# Swapping side chains on a minibinder for a Bartonella exonuclease

A phenylalanine sits on a helix of this Bartonella phage-related exonuclease, flanked by aliphatic side chains and facing a 90-residue helical minibinder. The structures and binding effects here are computed, so however plausible, they remain predictions.

Target: MRWGHKYEDRAIKKYSFIYDTPVTRCGFILHPTIEMAGASPDGLIGDDGLVEVKCPQPGTHMFFLRTGKIKPEYILQMQFQMACTERKWYDFVSYDPLLKKKLIGFRVKMQRVQSDDEQIELINKAVETFLEEIEQETRSFTQAA

Starting binder: MSKALKEVLRLSKEIEKYAKKYLKNPDPDIAKKLSKLARKLFKIYKDYLKEHPFLDDDDNEELRILRKVYNKVLILAAYVIIEMKKRKKS

Folding the sequences together gives this model.
Amino acid sequence: MRWGHKYEDRAIKKYSFIYDTPVTRCGFILHPTIEMAGASPDGLIGDDGLVEVKCPQPGTHMFFLRTGKIKPEYILQMQFQMACTERKWYDFVSYDPLLKKKLIGFRVKMQRVQSDDEQIELINKAVETFLEEIEQETRSFTQAA
Amino acid sequence: MSKALKEVLRLSKEIEKYAKKYLKNPDPDIAKKLSKLARKLFKIYKDYLKEHPFLDDDDNEELRILRKVYNKVLILAAYVIIEMKKRKKS
């Protein structure tokens, strides 16, 4: 059972309240040019933004509070989602609703990541390369039949 | 849970396992295994979309999960490609 899913709606509501930023829920958004690729962000913000909320274990939340560091694979995912949605920034939000009341100001931490055209180009190319390799092998198998 | 979703979830876990092994110790046999697993997952996902051409994510929880898992595998594959290219340059 997903503990983080239980608190995700609360995290989005808390983020929206703290930053006075309405969040629009969305479904699946196709990559504009890569067939068979897309994204499912946690929410859209205005015309240019995205939000992703995490409700991690306390140690992970405390590490993020201290360092502001986002895992490289999450950064890659966020950049690809900005490519899919053509949005310019992405708020990464960590939420721990169970921190003690005297630490209530530390229950939410947000880090904004700006889109990076060079990294998006790298990610798009890698995804295209992978999909082409898969498709070529599928065609070879079908042609042998 | 449908057979397609069960298999995609199983394949994604295997792909993640072998991708981690490949990143630690690049091995042509592991790369071959990864390609085979990814082809299986890709075919199941494509077949599912063909059989359900008018489904909307908001109306079908299964499709929503399938799309998330499939695209997570795409990002994992991209990560491996990028990391291997970085290591060849250093």
């Amino acid at each position: 059972m997903r503990w983080g899913h239980k608190y995700e709606d609360r995290a989005i509501k808390k983020y929206s309240f703290i930053y006075d930023t309405p969040v629009t829920r969305c479904g699946f958004i196709l990559h504009p040019t890569i067939e068979m690729a897309g994204a499912s962000p946690d929410g859209l913000i205005g015309d240019d933004g995205l939000v992703e909320v995490k409700c991690p274990q306390p140690g992970t939340h405390m590490f993020f509070l201290r360092t502001g560091k986002i895992k490289p694979e999450y950064i890659l995912q966020m950049q690809f989602q900005m490519a899919c949605t053509e949005r310019k920034w992405y708020d990464f939000v960590s939420y721990d609703p169970l921190l003690k009341k005297k630490l209530i100001g530390f229950r939410v931490k947000m880090q904004r990541v700006q889109s990076d055209d060079e990294q998006i180009e790298l990610i798009n190319k890698a995804v295209e390369t992978f999909l082409e390799e898969i498709e070529q092998e599928t065609r070879s198998f079908t042609q042998a039949a | 849970m449908s057979k397609a979703l069960k298999e995609v979830l199983r394949l994604s876990k295997e792909i993640e396992k072998y991708a981690k092994k490949y990143l630690k110790n690049p091995d042509p046999d592991i790369a071959k295994k990864l390609s085979k697993l990814a082809r299986k997952l890709f075919k199941i996902y494509k077949d599912y979309l063909k059989e359900h051409p008018f489904l909307d994510d908001d109306d079908n929880e299964e499709l929503r999960i399938l799309r998330k898992v499939y695209n997570k595998v795409l990002i994992l594959a991209a990560y491996v490609i990028i990391e291997m290219k970085k290591r060849k340059k250093s």

All swaps are in the binder. Each mutant is built on and compared with the template, the best design so far.

## p.Ser35Leu + p.Lys36Arg + p.Arg67Gln

Ser35 and Lys36 make no steady contact, while Arg67 rests on target Phe28. By the model's reckoning, this mutant binds more weakly. Gln67 keeps Phe28 and Leu35 grazes target Phe130, but binder Asp57 loses Phe28. The responsible swap is unclear.

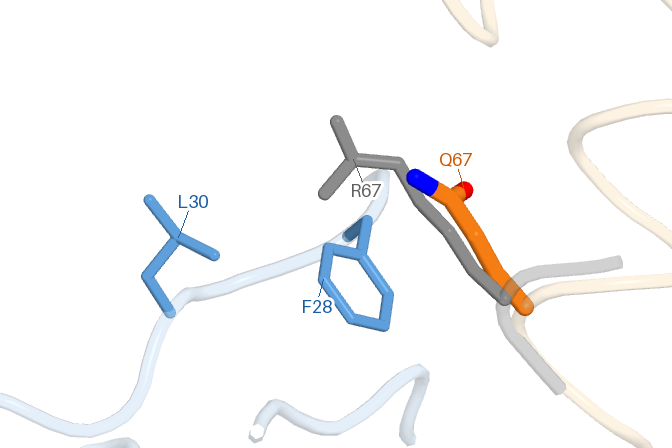
The p.Arg67Gln swap near target Phe28 and Leu30, with the old side chain gray, the new orange and target residues blue. Throughout, dashed lines are the polar contacts of just the one model drawn; the text goes by what most predictions agree on, which may be fewer bonds.

## p.Lys36Arg + p.Arg67Gln + p.Ala77Gly

The same swaps at 36 and 67 join one at Ala77, which lies against target Phe130. This binder should bind more avidly, and becomes the template. Gly77 only brushes the ring, and binder Ile81 gains target Thr129. Removing the methyl may let helix 3 settle closer. Asp57 again loses Phe28, so that loss alone cannot explain the previous result.

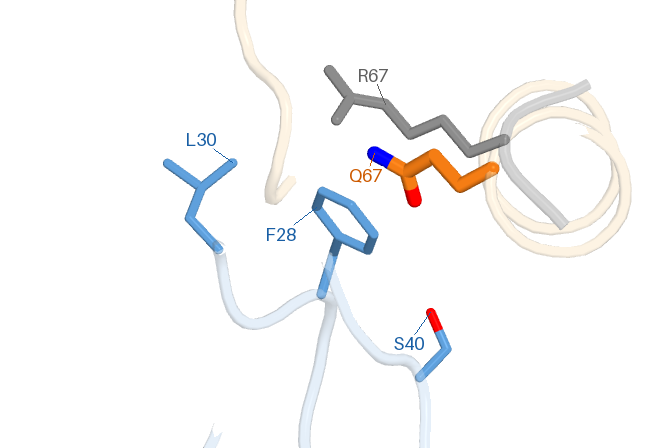
The p.Arg67Gln swap near target Phe28, Leu30 and Ser40.

## p.Arg39Leu + p.Asn71Leu + p.Val73Leu + p.Ala78Gly

On the target, Arg39 touches Ile134, Asn71 hydrogen-bonds to the Gly38 backbone, Val73 skims Phe130, and Ala78 meets Ala126 and Val127. The predicted effect is strongly affinity-reducing. No reliable pose emerges. Leucine cannot make the side-chain hydrogen bond, and glycine may loosen the helix.

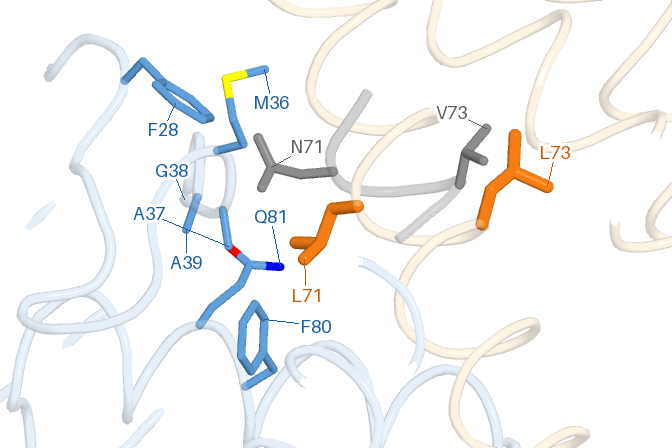
The p.Asn71Leu and p.Val73Leu swaps near target Met36, Gly38 and Phe80.

## p.Arg39Ala + p.Leu49Ile + p.Ala78Pro

Arg39 and Ala78 sit as before, and Leu49 grazes target Met36. After these swaps, the target is expected to be bound far worse. Ala39 touches target Glu137, Ile49 meets Met36 and Pro78 adds Phe130, but binder Asn71 loses target Gly38. Proline probably distorts helix 3.

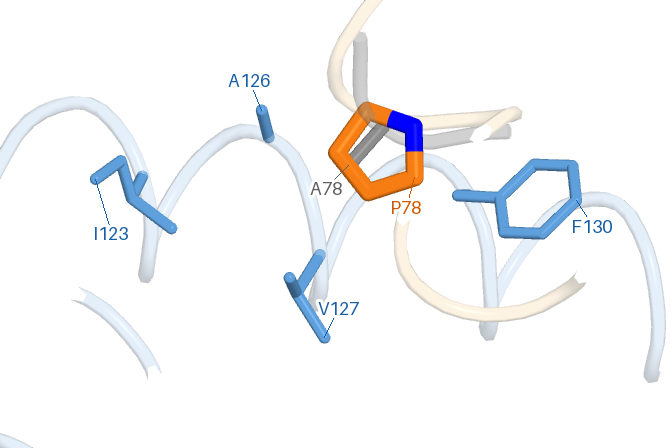
The p.Ala78Pro swap near target Ile123, Ala126, Val127 and Phe130.

## p.Ser35Leu + p.Lys72Glu + p.Ile75Val

Ser35 skims target Ile134, Lys72 has no steady partner, and Ile75 contacts target Leu76, Gln77, Phe80 and Ile123. The predicted call is little change in binding. Val75 keeps those neighbors, suggesting that valine suffices. Leu35 reaches target Phe130 and Glu133, and Glu72's backbone hydrogen-bonds to target Gln77, without apparent net benefit.

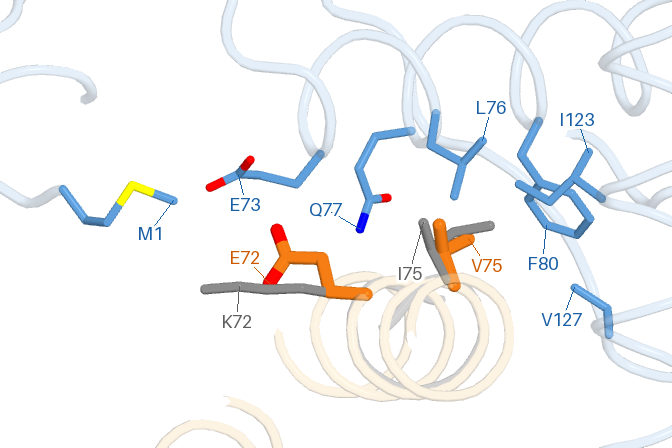
The p.Ile75Val and p.Lys72Glu swaps near target Leu76, Gln77 and Phe80.

## p.Lys32Arg + p.Asn71Thr + p.Ile75Val + p.Tyr79Lys

Lys32 has no steady partner, Asn71 and Ile75 sit as before, and Tyr79 covers target Pro72, Glu73 and Leu76. The model rates this mutant a stronger binder, making it the template. Thr71 keeps the Gly38 hydrogen bond and adds target Phe80, plausibly because it offers both hydroxyl and methyl. Val75 loses Ile123, Lys79 retains only Leu76, and binder Leu34 and Ala38 gain target Phe130. No single swap can claim the credit.

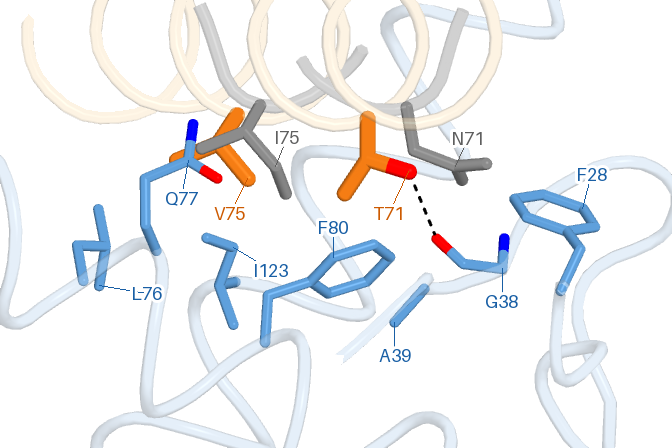
The p.Ile75Val and p.Asn71Thr swaps near target Gly38, Leu76 and Phe80.

## p.Leu55Asp + p.Thr71Leu + p.Gly77Ile

Loop residue Leu55 has no steady contact, Thr71 links target Gly38 and Phe80, and Gly77 grazes Phe130. This mutant should bind less avidly. Leu71 meets target Phe80 and Gln81 but drops the hydrogen bond, Ile77 presses on Phe130, and the pose shifts. Either swap could displace the helix.

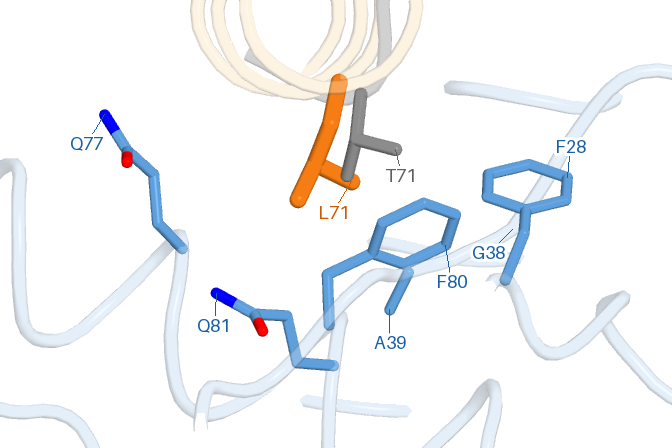
The p.Thr71Leu swap near target Gly38, Phe80 and Gln81.

## p.Leu9Phe + p.Gln67Tyr + p.Lys72Gln + p.Ala78Phe

Leu9 has no steady target contact. Gln67 touches target Phe28, Lys72 brushes Gln77, and Ala78 nestles among Ile123, Ala126 and Val127. The set is predicted to be sharply affinity-reducing. The model finds no convincing pose, perhaps because a ring overfills alanine's niche.

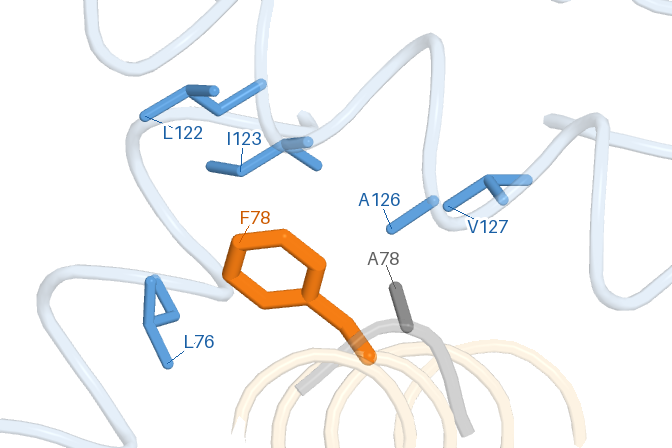
The p.Ala78Phe swap near target Ile123, Ala126 and Val127.

## p.Arg39Asn + p.Lys43Met + p.Gly77Phe + p.Ile81Val

Arg39 salt-bridges target Glu137, Lys43 is unpartnered, Gly77 skims Phe130, and Ile81 spans Ala126, Thr129 and Phe130. With these swaps, the target should be bound worse. Asn39 manages only a hydrogen bond to Glu137, Met43 grazes target Thr138, and Val81 keeps its partners. Phe77 contacts Phe130, which binder Leu34 loses. Lost charge pairing or crowding could be responsible.

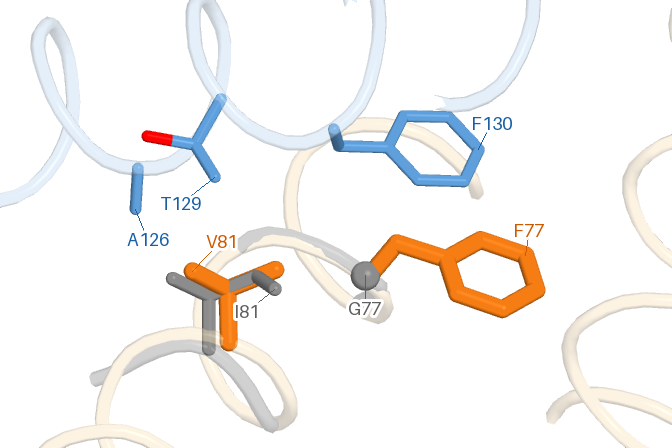
The p.Ile81Val and p.Gly77Phe swaps near target Ala126, Thr129 and Phe130.

## p.Leu34Val + p.Phe42Tyr + p.Lys46Glu + p.Gln67Asp

On the target, Leu34 touches Phe130, Phe42 covers Leu131 and Ile134, Lys46 salt-bridges Glu135, and Gln67 meets Phe28. The model calls binding essentially unchanged. Val34 and Asp67 keep their partners, while Glu46 loses the bridge. Tyr42 trades Leu131 for Met36 and hydrogen-bonds to Glu135, possibly compensating.

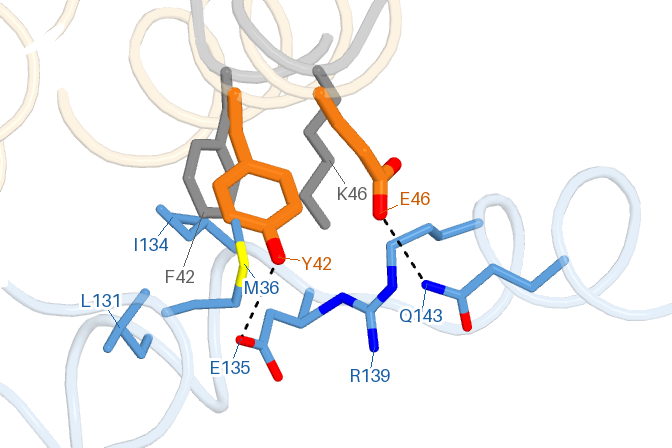
The p.Phe42Tyr and p.Lys46Glu swaps near target Met36, Ile134 and Glu135.

## p.Leu9Tyr + p.Phe42Asn + p.Lys46Glu + p.Ile82Val

Leu9, Phe42 and Lys46 sit as before, and Ile82 contacts target Leu122 and Ala126. By the model's reckoning, this is a much weaker binder. Asn42 keeps only Ile134, Val82 keeps only Leu122, and Glu46 leaves Glu135 for Met36. Since the previous mutant tolerates Glu46, lost hydrophobic packing is a likelier cause, though Tyr9 might disturb the fold.

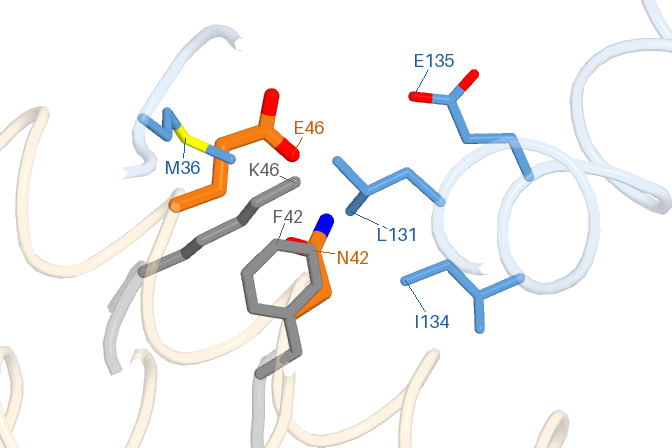
The p.Phe42Asn and p.Lys46Glu swaps near target Leu131, Ile134 and Glu135.

## p.Leu9Val + p.Tyr45Glu + p.Val69Ile

Of these residues, only Tyr45 reaches the target, brushing Phe28. The mutant should bind about as avidly as the template. None of the replacements makes steady contact, consistent with positions outside the interface core.

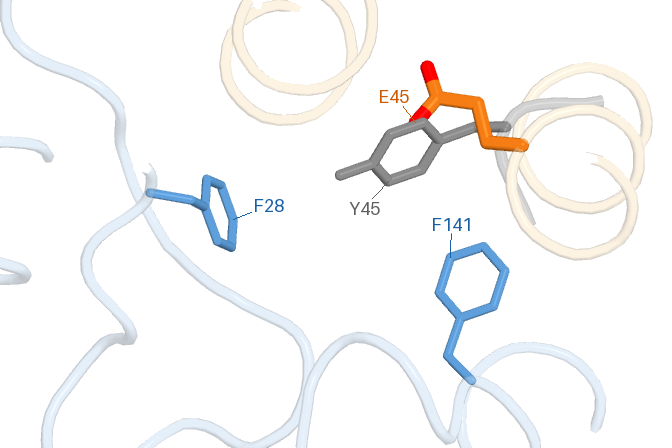
The p.Tyr45Glu swap near target Phe28 and Phe141.

## p.Leu34Met + p.Leu74Phe + p.Gly77Ala + p.Ile81Gly

Leu34, Gly77 and Ile81 surround target Phe130, while Leu74 contacts target Ala37 and Leu131. The computed effect is affinity-reducing. Met34 and Ala77 touch Phe130, and Phe74 adds target Met36, Phe80 and Val127. However, Gly81 only grazes Ala126, and binder Thr71's hydrogen bond moves from target Gly38 to Ser40. Crowding at 74 or 77, or the gap at 81, may outweigh the new contacts.

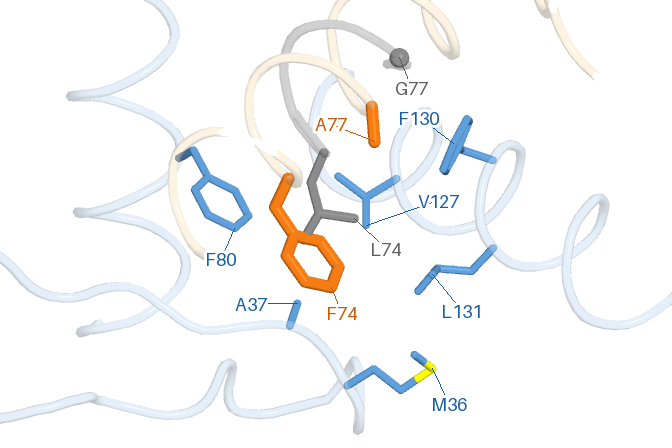
The p.Leu74Phe and p.Gly77Ala swaps near target Ala37, Phe130 and Leu131.

## p.Ala38Tyr + p.Lys72Asn + p.Ala78Tyr + p.Ile81Val

Ala38 and Ile81 touch target Phe130, Lys72 skims Gln77, and Ala78 occupies its niche by Ala126. Following these swaps, the target is predicted to be bound far worse. No trustworthy pose results. Both tyrosines replace small interface residues, so either could clash.

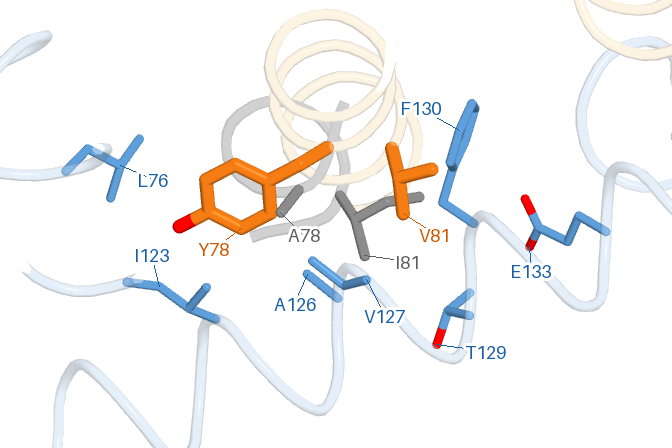
The p.Ala78Tyr and p.Ile81Val swaps near target Ala126, Val127 and Phe130.

## p.Gln67Tyr + p.Val69Thr + p.Lys72Glu + p.Leu74Ala

Gln67 touches target Phe28, Val69 is unpartnered, Lys72 brushes Gln77, and Leu74 bridges Ala37 and Leu131. The predicted call is greatly reduced binding. Tyr67 adds target Gly27 and Ser40, while binder Lys68 loses Ser40. Ala74 merely grazes target Val127, probably leaving a cavity, although Tyr67 may share the blame.

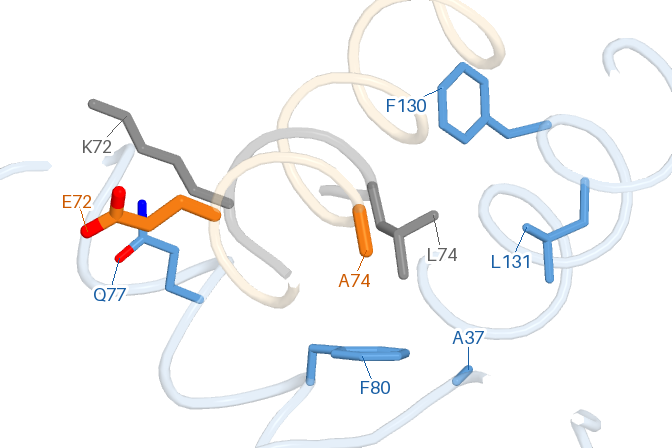
The p.Leu74Ala and p.Lys72Glu swaps near target Ala37, Gln77 and Leu131.

## p.Thr71Asn + p.Lys72Glu + p.Val75Ile + p.Gly77Met

On the target, Thr71 holds Gly38 and Phe80, Lys72 skims Gln77, Val75 meets Leu76, Gln77 and Phe80, and Gly77 grazes Phe130. The model rates this mutant a weaker binder. Asn71 keeps the hydrogen bond but loses Phe80, Glu72 salt-bridges target Arg2, and Ile75 keeps valine's partners. Met77 contacts Phe130, which binder Leu34 again loses, hinting at crowding.

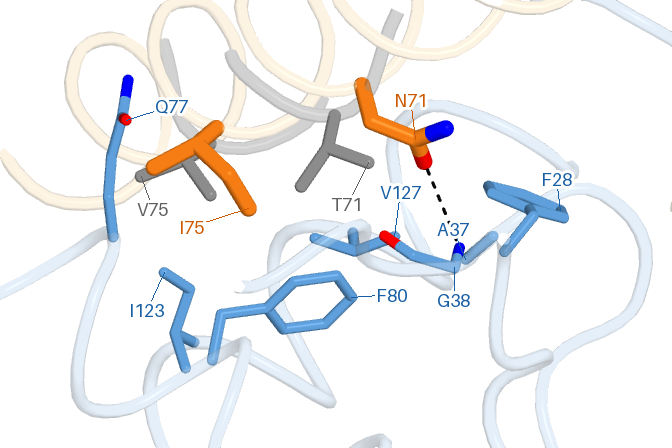
The p.Thr71Asn and p.Val75Ile swaps near target Gly38, Gln77 and Phe80.

## What this target wants

The best design carries p.Lys32Arg + p.Lys36Arg + p.Arg67Gln + p.Asn71Thr + p.Ile75Val + p.Ala77Gly + p.Tyr79Lys. It is predicted to bind better than the start, with a confidently modelled interface.

Final binder: MSKALKEVLRLSKEIEKYAKKYLKNPDPDIARKLSRLARKLFKIYKDYLKEHPFLDDDDNEELRILQKVYTKVLVLGAKVIIEMKKRKKS

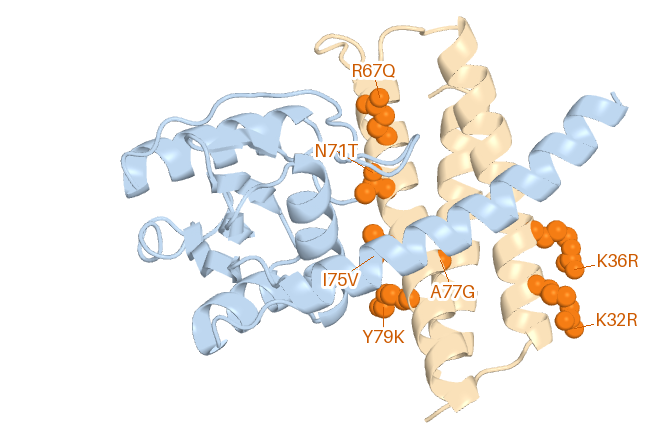
The final complex, with the target pale blue, the binder pale orange and side chains that differ from the start as orange spheres.

The predictions favor a close hydrophobic fit along binder helix 3: Leu74 against target Ala37 and Leu131, Val75 against Leu76 and Phe80, and Ile81 and Ile82 flanking Ala126. They favor small residues between these, with Gly77 facing target Phe130 and Ala78 in its niche. On helix 2, they favor an aromatic at 42 beside target Ile134.

Among polar contacts, the favored design has Thr71 hydrogen-bonded to the target's Gly38 backbone. Binder Arg39, Arg64 and Lys68 pair with target acids: Glu137, Glu8 and Asp42, and Asp42 and Glu52, respectively.

Because the swaps come in groups, individual assignments are inferences. Still, the predictions argue against enlarging Gly77, replacing Ala78, putting leucine at 71, resizing Leu74 or removing the ring at 42.